The target is a SpoIIAA-like protein from Comamonadaceae.

Target sequence: MGFQVDINRFVDYMEVVVSGPSDIKSFVDLVHDIEEDSLSWADRKVLVDLRHVAGQLDATEQVFLGELVAQQLPHLEKVASVVPAEQITRNSEAAARTHGMQLRVFVSHDEAVSWLREGAAA

Starting nanobody, numbered sequentially along the chain: QVQLVESGGGLVQAGGSLRLSCAASGSVSSLSVVGWYRQAPGKERELVAAINLGTGNTYYADSVKGRFTISRDNAKNTVYLQMNSLKPEDTAVYYCAAFDLERLRTYWGQGTQVTVSS

Co-folded model of the target and the binder:
């Protein structure tokens, strides 16, 4: 049982819309798929929309996943995740930042897009 | 098969210290991230500290930063949580959890009670 993934291209970021049941294997597979696909993407800013993913990883899995993202996706400039408000945590975000990865988690799609576009104004 | 056994809990006065141990046994070679969680009565279980056994990187909840230190002894397959400057709000059952990267699952200990009296 894996994720269903839809990729949408915008002028200044890529959007990865994810649905399906949450488990760590599906997230590991997703990171590997993004790693392979993103090598051909013109933009290095990515939004991962997780609002339709059912369930939540435990905090140790979230820490592991944040480190995995930083290790496997160092070519990406910014990664924003959007999650349901009741699921927001900072574990993956903190783990990725320890390795210098700009990963942030949002409950608002608009805020996530705004954050991805910061620095472009400069 | 991984077994996690917590020890070191107990009753302590506010301002005091405790050191928790999480000893891992069984097929432990693929354990990667070990975390200490706590659960107070009527509250959800929360991660308070974690360590990646491969990298040594550590992570702390804001409520315990500067007071708690997570560390490891890989030769003994044991992870420690040093808890200093304890407060009554640290009272909880503390659980060790370990993520196994080959089996892609988290193993949990049975917990150890920490009670901090005012």
């Amino acid at each position: 049982m894996g994720f269903q993934v839809d990729i949408n291209r915008f002028v200044d970021y890529m959007e990865v819309v994810v649905s399906g049941p949450s488990d760590i294997k599906s997230f590991v597979d997703l990171v590997h798929d993004i790693e392979e696909d993103s090598l051909s993407w013109a933009d290095r800013k990515v939004l991962v929309d997780l609002r339709h993913v059912a369930g939540q990883l435990d905090a140790t899995e979230q820490v592991f996943l944040g480190e995995l993202v930083a290790q496997q996706l160092p070519h990406l400039e910014k990664v924003a995740s959007v999650v349901p408000a009741e699921q927001i945590t900072r574990n993956s975000e903190a783990a990725a930042r320890t390795h210098g990865m700009q990963l942030r988690v949002f409950v608002s799609h608009d805020e996530a897009v705004s954050w991805l576009r910061e620095g472009a104004a400069a | 098969q991984v077994q996690l056994v917590e020890s070191g809990g107990g009753l302590v006065q506010a301002g005091g210290s405790l050191r928790l141990s999480c000893a891992a046994s069984g097929s432990v070679s693929s354990l990667s991230v070990v975390g200490w969680y706590r659960q107070a009565p009527g509250k959800e279980r929360e991660l308070v500290a974690a360590i990646n056994l491969g990298t040594g990187n550590t992570y702390y909840a804001d409520s315990v930063k500067g007071r708690f230190t997570i560390s490891r002894d890989n030769a003994k397959n044991t992870v420690y949580l040093q808890m200093n400057s304890l407060k009554p709000e640290d009272t909880a059952v503390y659980y060790c959890a370990a993520f196994d990267l080959e089996r892609l699952r988290t193993y949990w200990g049975q917990g150890t009670q920490v009670t901090v009296s005012s």

All structures and binding effects described here are computed, not measured.

Q: What does V33->I do in the nanobody's CDR1?

A: It is predicted to be neutral, so the starting design remains the reference, the best design so far. Isoleucine lies against target T60, V63 and F64 just as valine does, and its extra carbon finds no new partner.

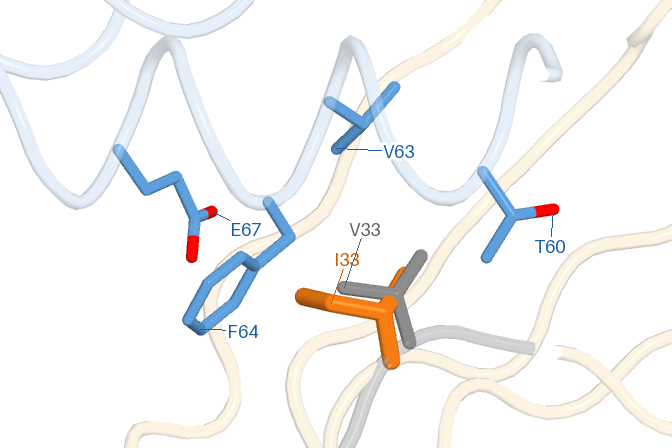
V33->I beside target T60, V63, F64 and E67, with the old side chain gray, the new one orange and target residues blue. Dashes in these pictures mark polar contacts in a single prediction; the text counts only contacts that most of the models share.

Q: How does S29->D + V33->T + D100->S + R103->G fare, across CDR1 and CDR3?

A: Predicted affinity is much lower. Of these binder residues, only V33 touches the target steadily in the reference. A polar threonine may suit target V63 and F64 poorly, but the variant cannot be placed reliably and no edit is isolated.

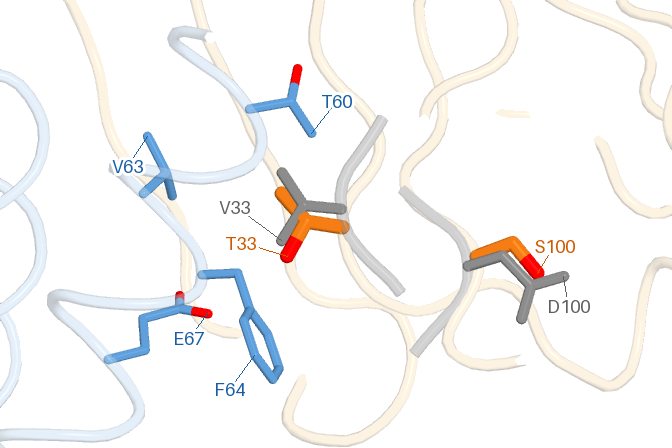
V33->T and D100->S, with target T60, V63, F64 and E67.

Q: What about T55->Q + F99->L + L101->Y + L104->Q, in CDR2 and CDR3?

A: This variant is inferior by the score. In the reference, binder F99 rests against target I24, E61 and F64, L101 against target F64, and L104 against target K25, while T55 grazes target E67. Disturbing the hydrophobic CDR3 contacts is a plausible cost, although the new binding geometry is uncertain.

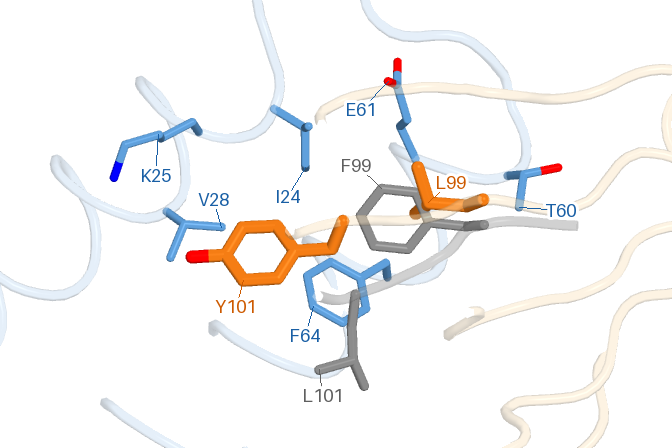
F99->L and L101->Y, with target I24, K25, E61 and F64.

Q: What happens with F99->W alone?

A: The predicted effect is strongly negative, and the modelled complex is unreliable. Tryptophan is still aromatic, but its larger ring system may not fit where phenylalanine meets target I24, E61 and F64.

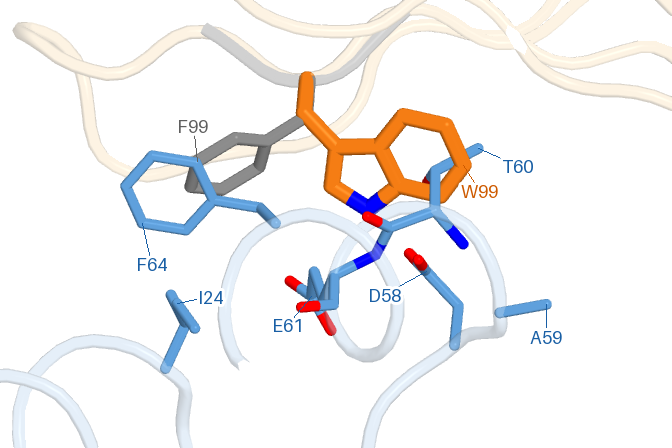
F99->W laid onto the reference pose, near target I24, E61 and F64.

Q: And L101->A, in the same loop?

A: Predicted affinity is higher, and this variant becomes the reference. Alanine still reaches target F64, suggesting that leucine's bulk is unnecessary. Binder N57 loses its hydrogen bond to target H99, and binder T106 its packing against target D58, so the contacts do not readily explain the gain.

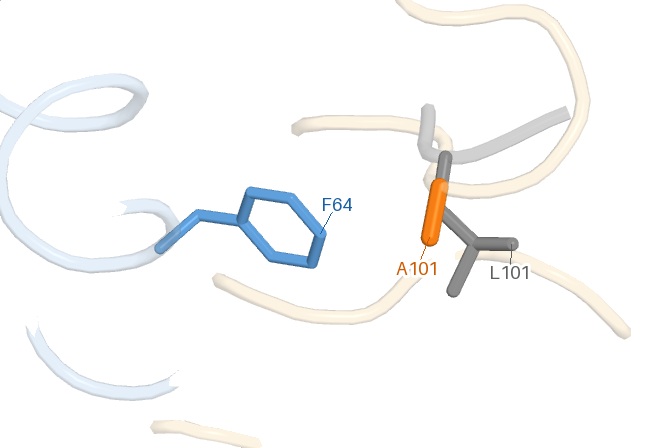
L101->A beside target F64.

Q: What follows from V28->T + S32->L + T55->S + R105->E, spread over all three CDRs?

A: The combination is predicted to be beneficial and is carried forward. Binder L32 offers target F64 a larger hydrophobic surface than serine does, and S55 hydrogen-bonds to target E67, which threonine only brushes. Binder positions 28 and 105 have no steady contact before or after.

Elsewhere, binder N57 and Y59 gain hydrogen bonds to target T98, and Y59 also packs against it. Binder A101 loses contact with target F64, and binder T106 its hydrogen bond to target D58. No single edit can take the credit.

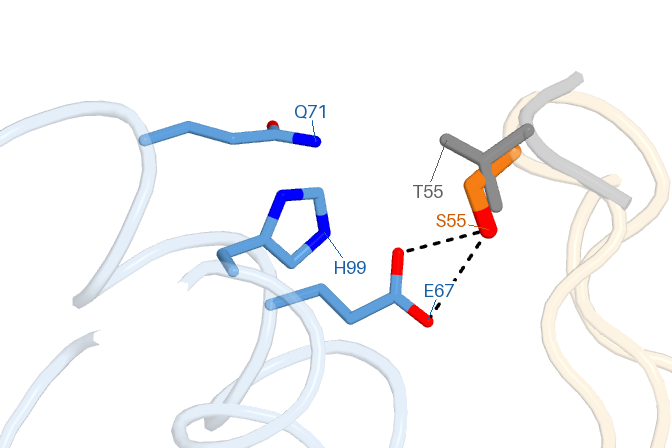
T55->S, with target E67, Q71 and H99.

Q: How does L53->I + N57->S, within CDR2, compare?

A: It is superior by the score and becomes the reference. Binder position 53 has no steady target contact either way. S57 gives up asparagine's hydrogen bonds to target E67 and T98, and only skims target E67 and H99.

Binder Y59 now packs against target E67 and hydrogen-bonds to target H99 instead of T98. Binder A101 regains target F64, while binder S55 loses its bond to target E67. A smaller residue 57 may let the tyrosine settle better, though the two edits are not separated.

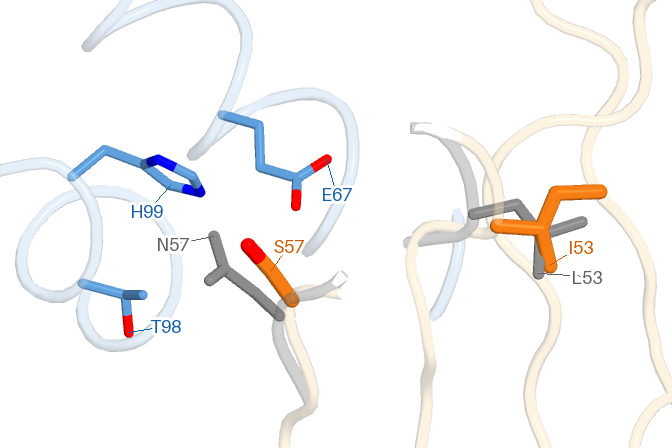
N57->S and L53->I, with target E67, T98 and H99.

Q: What is the effect of N52->F, also in CDR2?

A: Predicted affinity is far lower, with no dependable pose. Binder N52 lies against target E67 and hydrogen-bonds to it. Phenylalanine cannot donate that bond and would probably crowd the charged carboxylate with a nonpolar ring.

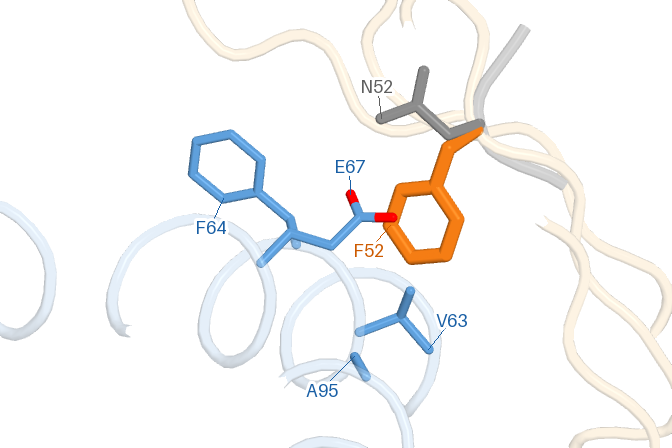
N52->F overlaid on the reference pose, near target V63, F64, E67 and A95.

Q: What does T28->V, restoring the original CDR1 residue, do?

A: Predicted affinity is essentially unchanged, and the reference keeps T28. Neither side chain steadily touches the target, and the result suggests that V28->T contributes little to the earlier gain.

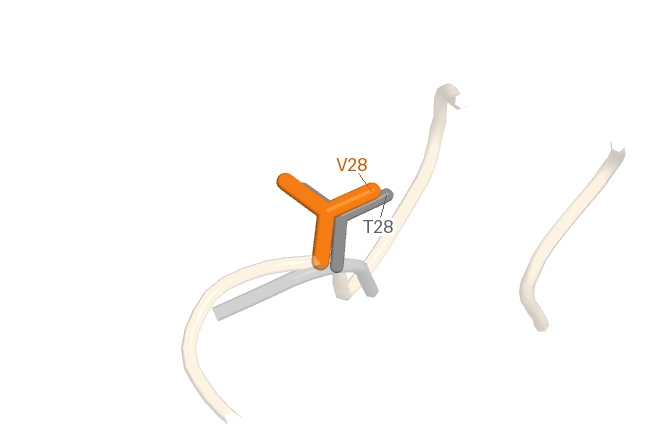
T28->V, with no target residue close enough to draw.

Q: How about L32->I + Y59->L, in CDR1 and CDR2?

A: The pair is predicted to be strongly deleterious. Binder I32 still meets target F64. L59, however, retains only target A94 and A95, losing tyrosine's packing against target V63, E67 and T98 and its hydrogen bonds to E67 and H99. Binder L104 also loses target V28. The missing tyrosine is a likely cause, but I32 may contribute.

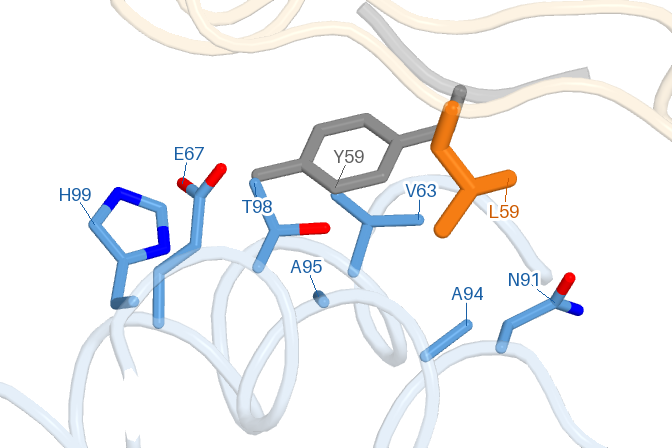
Y59->L, with target V63, E67, A94, A95, T98 and H99.

Q: What comes of N52->K + T106->R, in CDR2 and CDR3?

A: This variant is far inferior by the score, and its placement is uncertain. Both edits add positive charge near acidic residues: binder N52 bonds to target E67, and binder T106 grazes target D58, T60 and E61. Complementary charge is apparently not enough, perhaps because these long side chains do not fit.

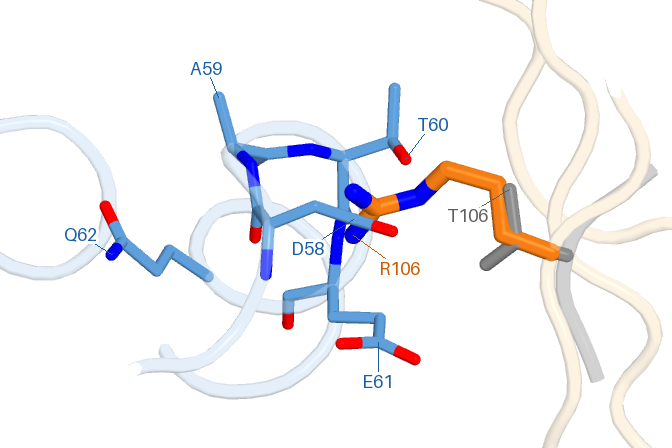
T106->R laid onto the reference pose, near target D58, T60 and E61.

Q: And S57->N + L104->Y, in those same loops?

A: The predicted effect is negative. Binder Y104 keeps leucine's contacts with target K25 and V28 and adds I24. N57 packs against target T98, while binder Y59 loses both that packing and its bond to target H99. This fits the idea that asparagine competes with Y59, although Y104 could also carry a cost.

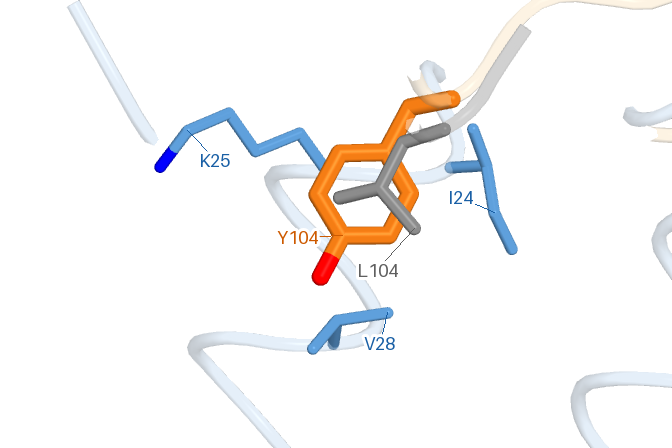
L104->Y beside target I24, K25 and V28.

Q: What does G35->N do at the end of CDR1?

A: Predicted affinity is much lower, and no trustworthy pose emerges. Binder G35 only just reaches target T60. Since glycine has no side chain, that light contact may conceal a space too tight for asparagine.

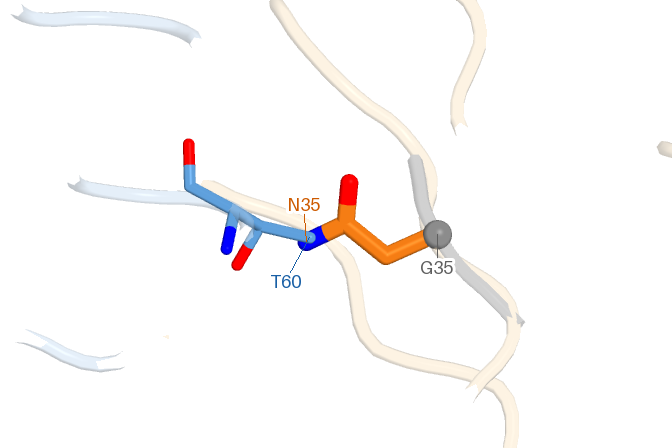
G35->N overlaid on the reference pose, beside target T60.

Q: How does L32->I + L104->I fare, in CDR1 and CDR3?

A: The predicted effect is large and negative. Binder I32 keeps target F64, while I104 keeps target K25 and trades V28 for I24. These modest shifts do not explain so large a drop. Both variants containing I32 fare badly, hinting that branching next to the backbone is unwelcome there, but neither isolates it.

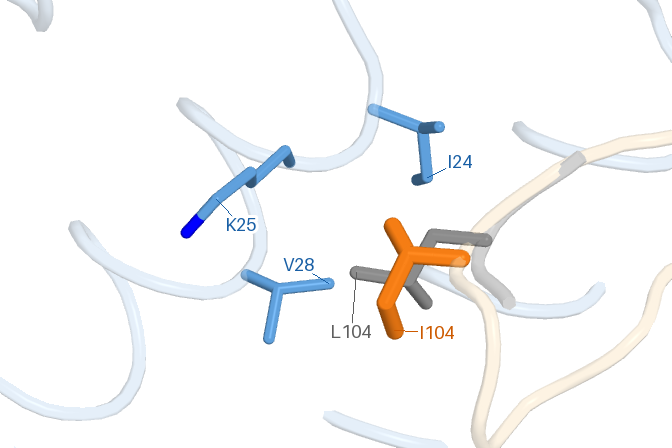
L104->I beside target I24, K25 and V28.

Q: What happens with A97->I + F99->P + L104->D + T106->V, all in CDR3?

A: The set is predicted to be highly deleterious, leaving the binding geometry unresolved. Proline removes the ring that meets target I24, E61 and F64, and aspartate puts a charge where leucine meets target K25 and V28. Binder A97 and T106 make only glancing contacts beforehand. Lost hydrophobic packing is one plausible reason, and an altered loop shape is another.

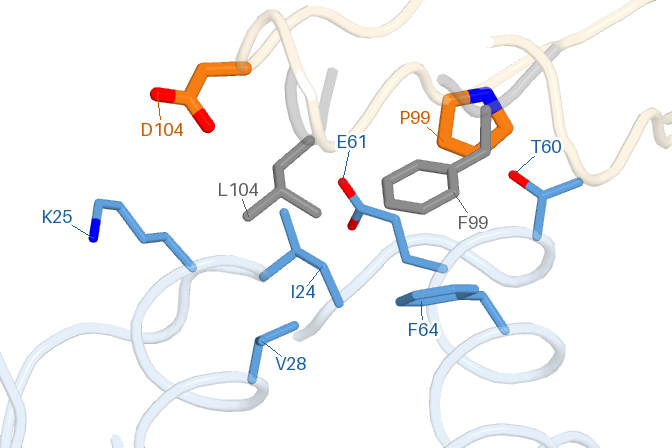
F99->P and L104->D laid onto the reference pose, with target I24, K25, V28, E61 and F64.

Q: What about V34->S + F99->Y, in CDR1 and CDR3?

A: By the score it is far inferior, and its pose is doubtful. Tyrosine adds a hydroxyl that may be hard to accommodate near target I24 and F64. Binder V34 hardly touches target T60, but serine there could weaken the nanobody's own packing, so either edit may be responsible.

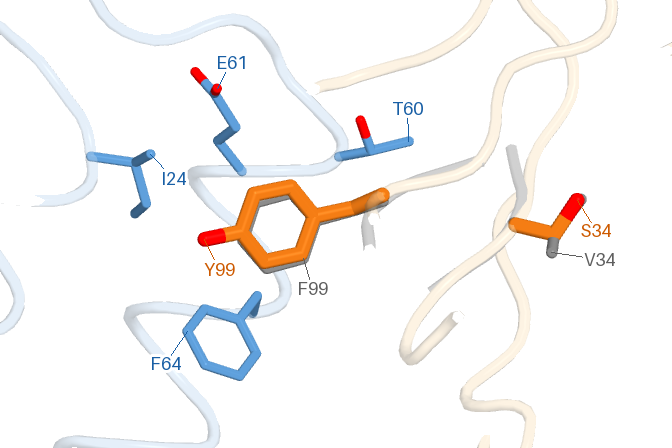
F99->Y and V34->S overlaid on the reference pose, with target I24, T60, E61 and F64.

Q: How does Y59->R + T106->V, in CDR2 and CDR3, compare?

A: Predicted affinity is sharply lower, without a reliable arrangement of the partners. Flexible arginine probably cannot reproduce tyrosine's broad packing and its bonds to target E67 and H99. Valine also removes a hydroxyl near target D58 and E61, which may add to the loss.

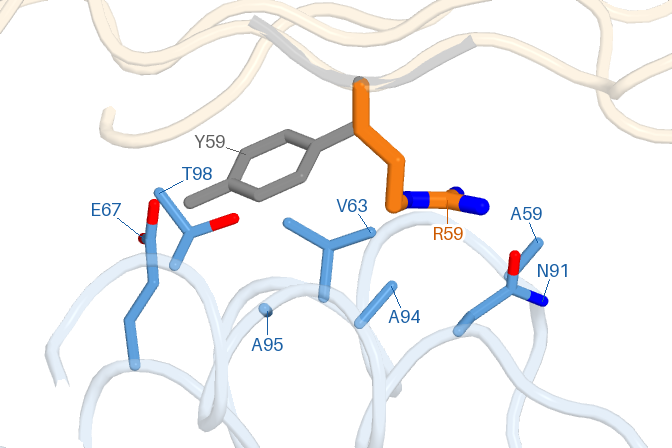
Y59->R laid onto the reference pose, near target V63, E67, A94, A95 and T98.

Q: What results from G35->S + S57->T + Y59->F + A101->S, across the three CDRs?

A: The predicted effect is strongly negative. Binder S35 gains a hydrogen bond and packing with target T60, and T57 leans on target T98. Yet F59, lacking the hydroxyl, loses the bonds to target E67 and H99 and keeps only A94. Binder S101 merely brushes target F64, and binder N52 stops packing against target E67. The losses around position 59 may outweigh the new contacts, though no edit is isolated.

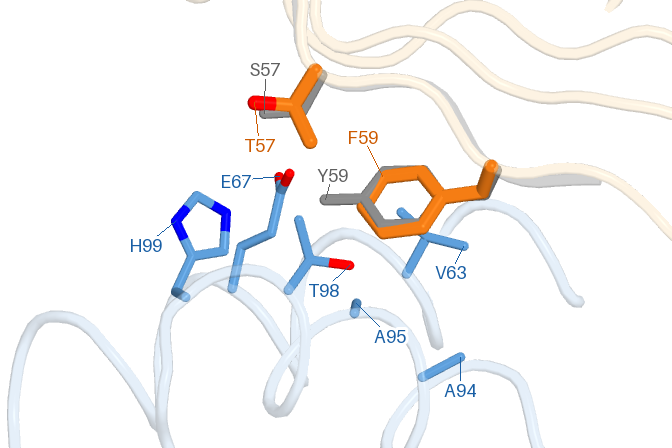
Y59->F and S57->T, with target V63, E67, A94, A95, T98 and H99.

The best design overall carries V28->T + S32->L + L53->I + T55->S + N57->S + L101->A + R105->E. Its predicted affinity is far higher than that of the starting design, and its interface is modelled with confidence.

Final sequence: QVQLVESGGGLVQAGGSLRLSCAASGSTSSLLVVGWYRQAPGKERELVAAINIGSGSTYYADSVKGRFTISRDNAKNTVYLQMNSLKPEDTAVYYCAAFDAERLETYWGQGTQVTVSS

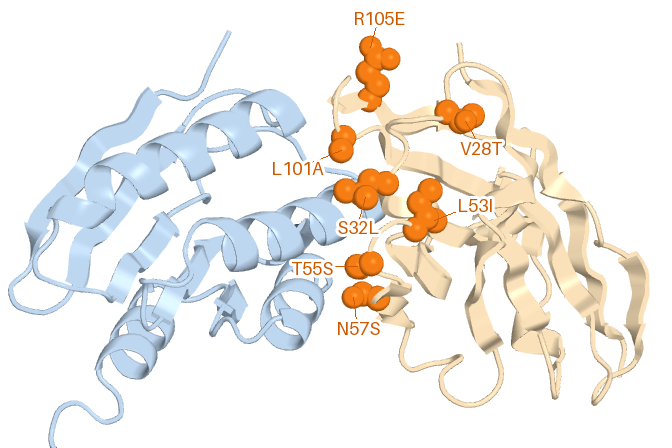
The whole final complex, with the target pale blue, the binder pale orange and side chains that differ from the start as orange spheres.

The predictions favor a binder that surrounds target F64 with hydrophobic side chains of suitable size: leucine at 32, valine or isoleucine at 33, phenylalanine at 99 and a small alanine at 101. Binder L104 extends this surface to target K25 and V28. In the framework, Y37 hydrogen-bonds to target A59 and T60, and L47 rests against target A59, though neither is tested by an edit.

Around target E67, the predictions favor neutral hydrogen-bonding residues: asparagine at binder position 52 and tyrosine at 59, which also bonds to target H99 and spans target V63, A94, A95 and T98. A small serine at binder position 57 appears to suit that tyrosine.

They argue against enlarging binder F99 or G35 and against a bulky replacement for N52. With less certainty, because the edits come in groups, they also disfavor replacing binder Y59 or L104, putting isoleucine at 32, and adding long, positively charged side chains simply because the target is acidic nearby.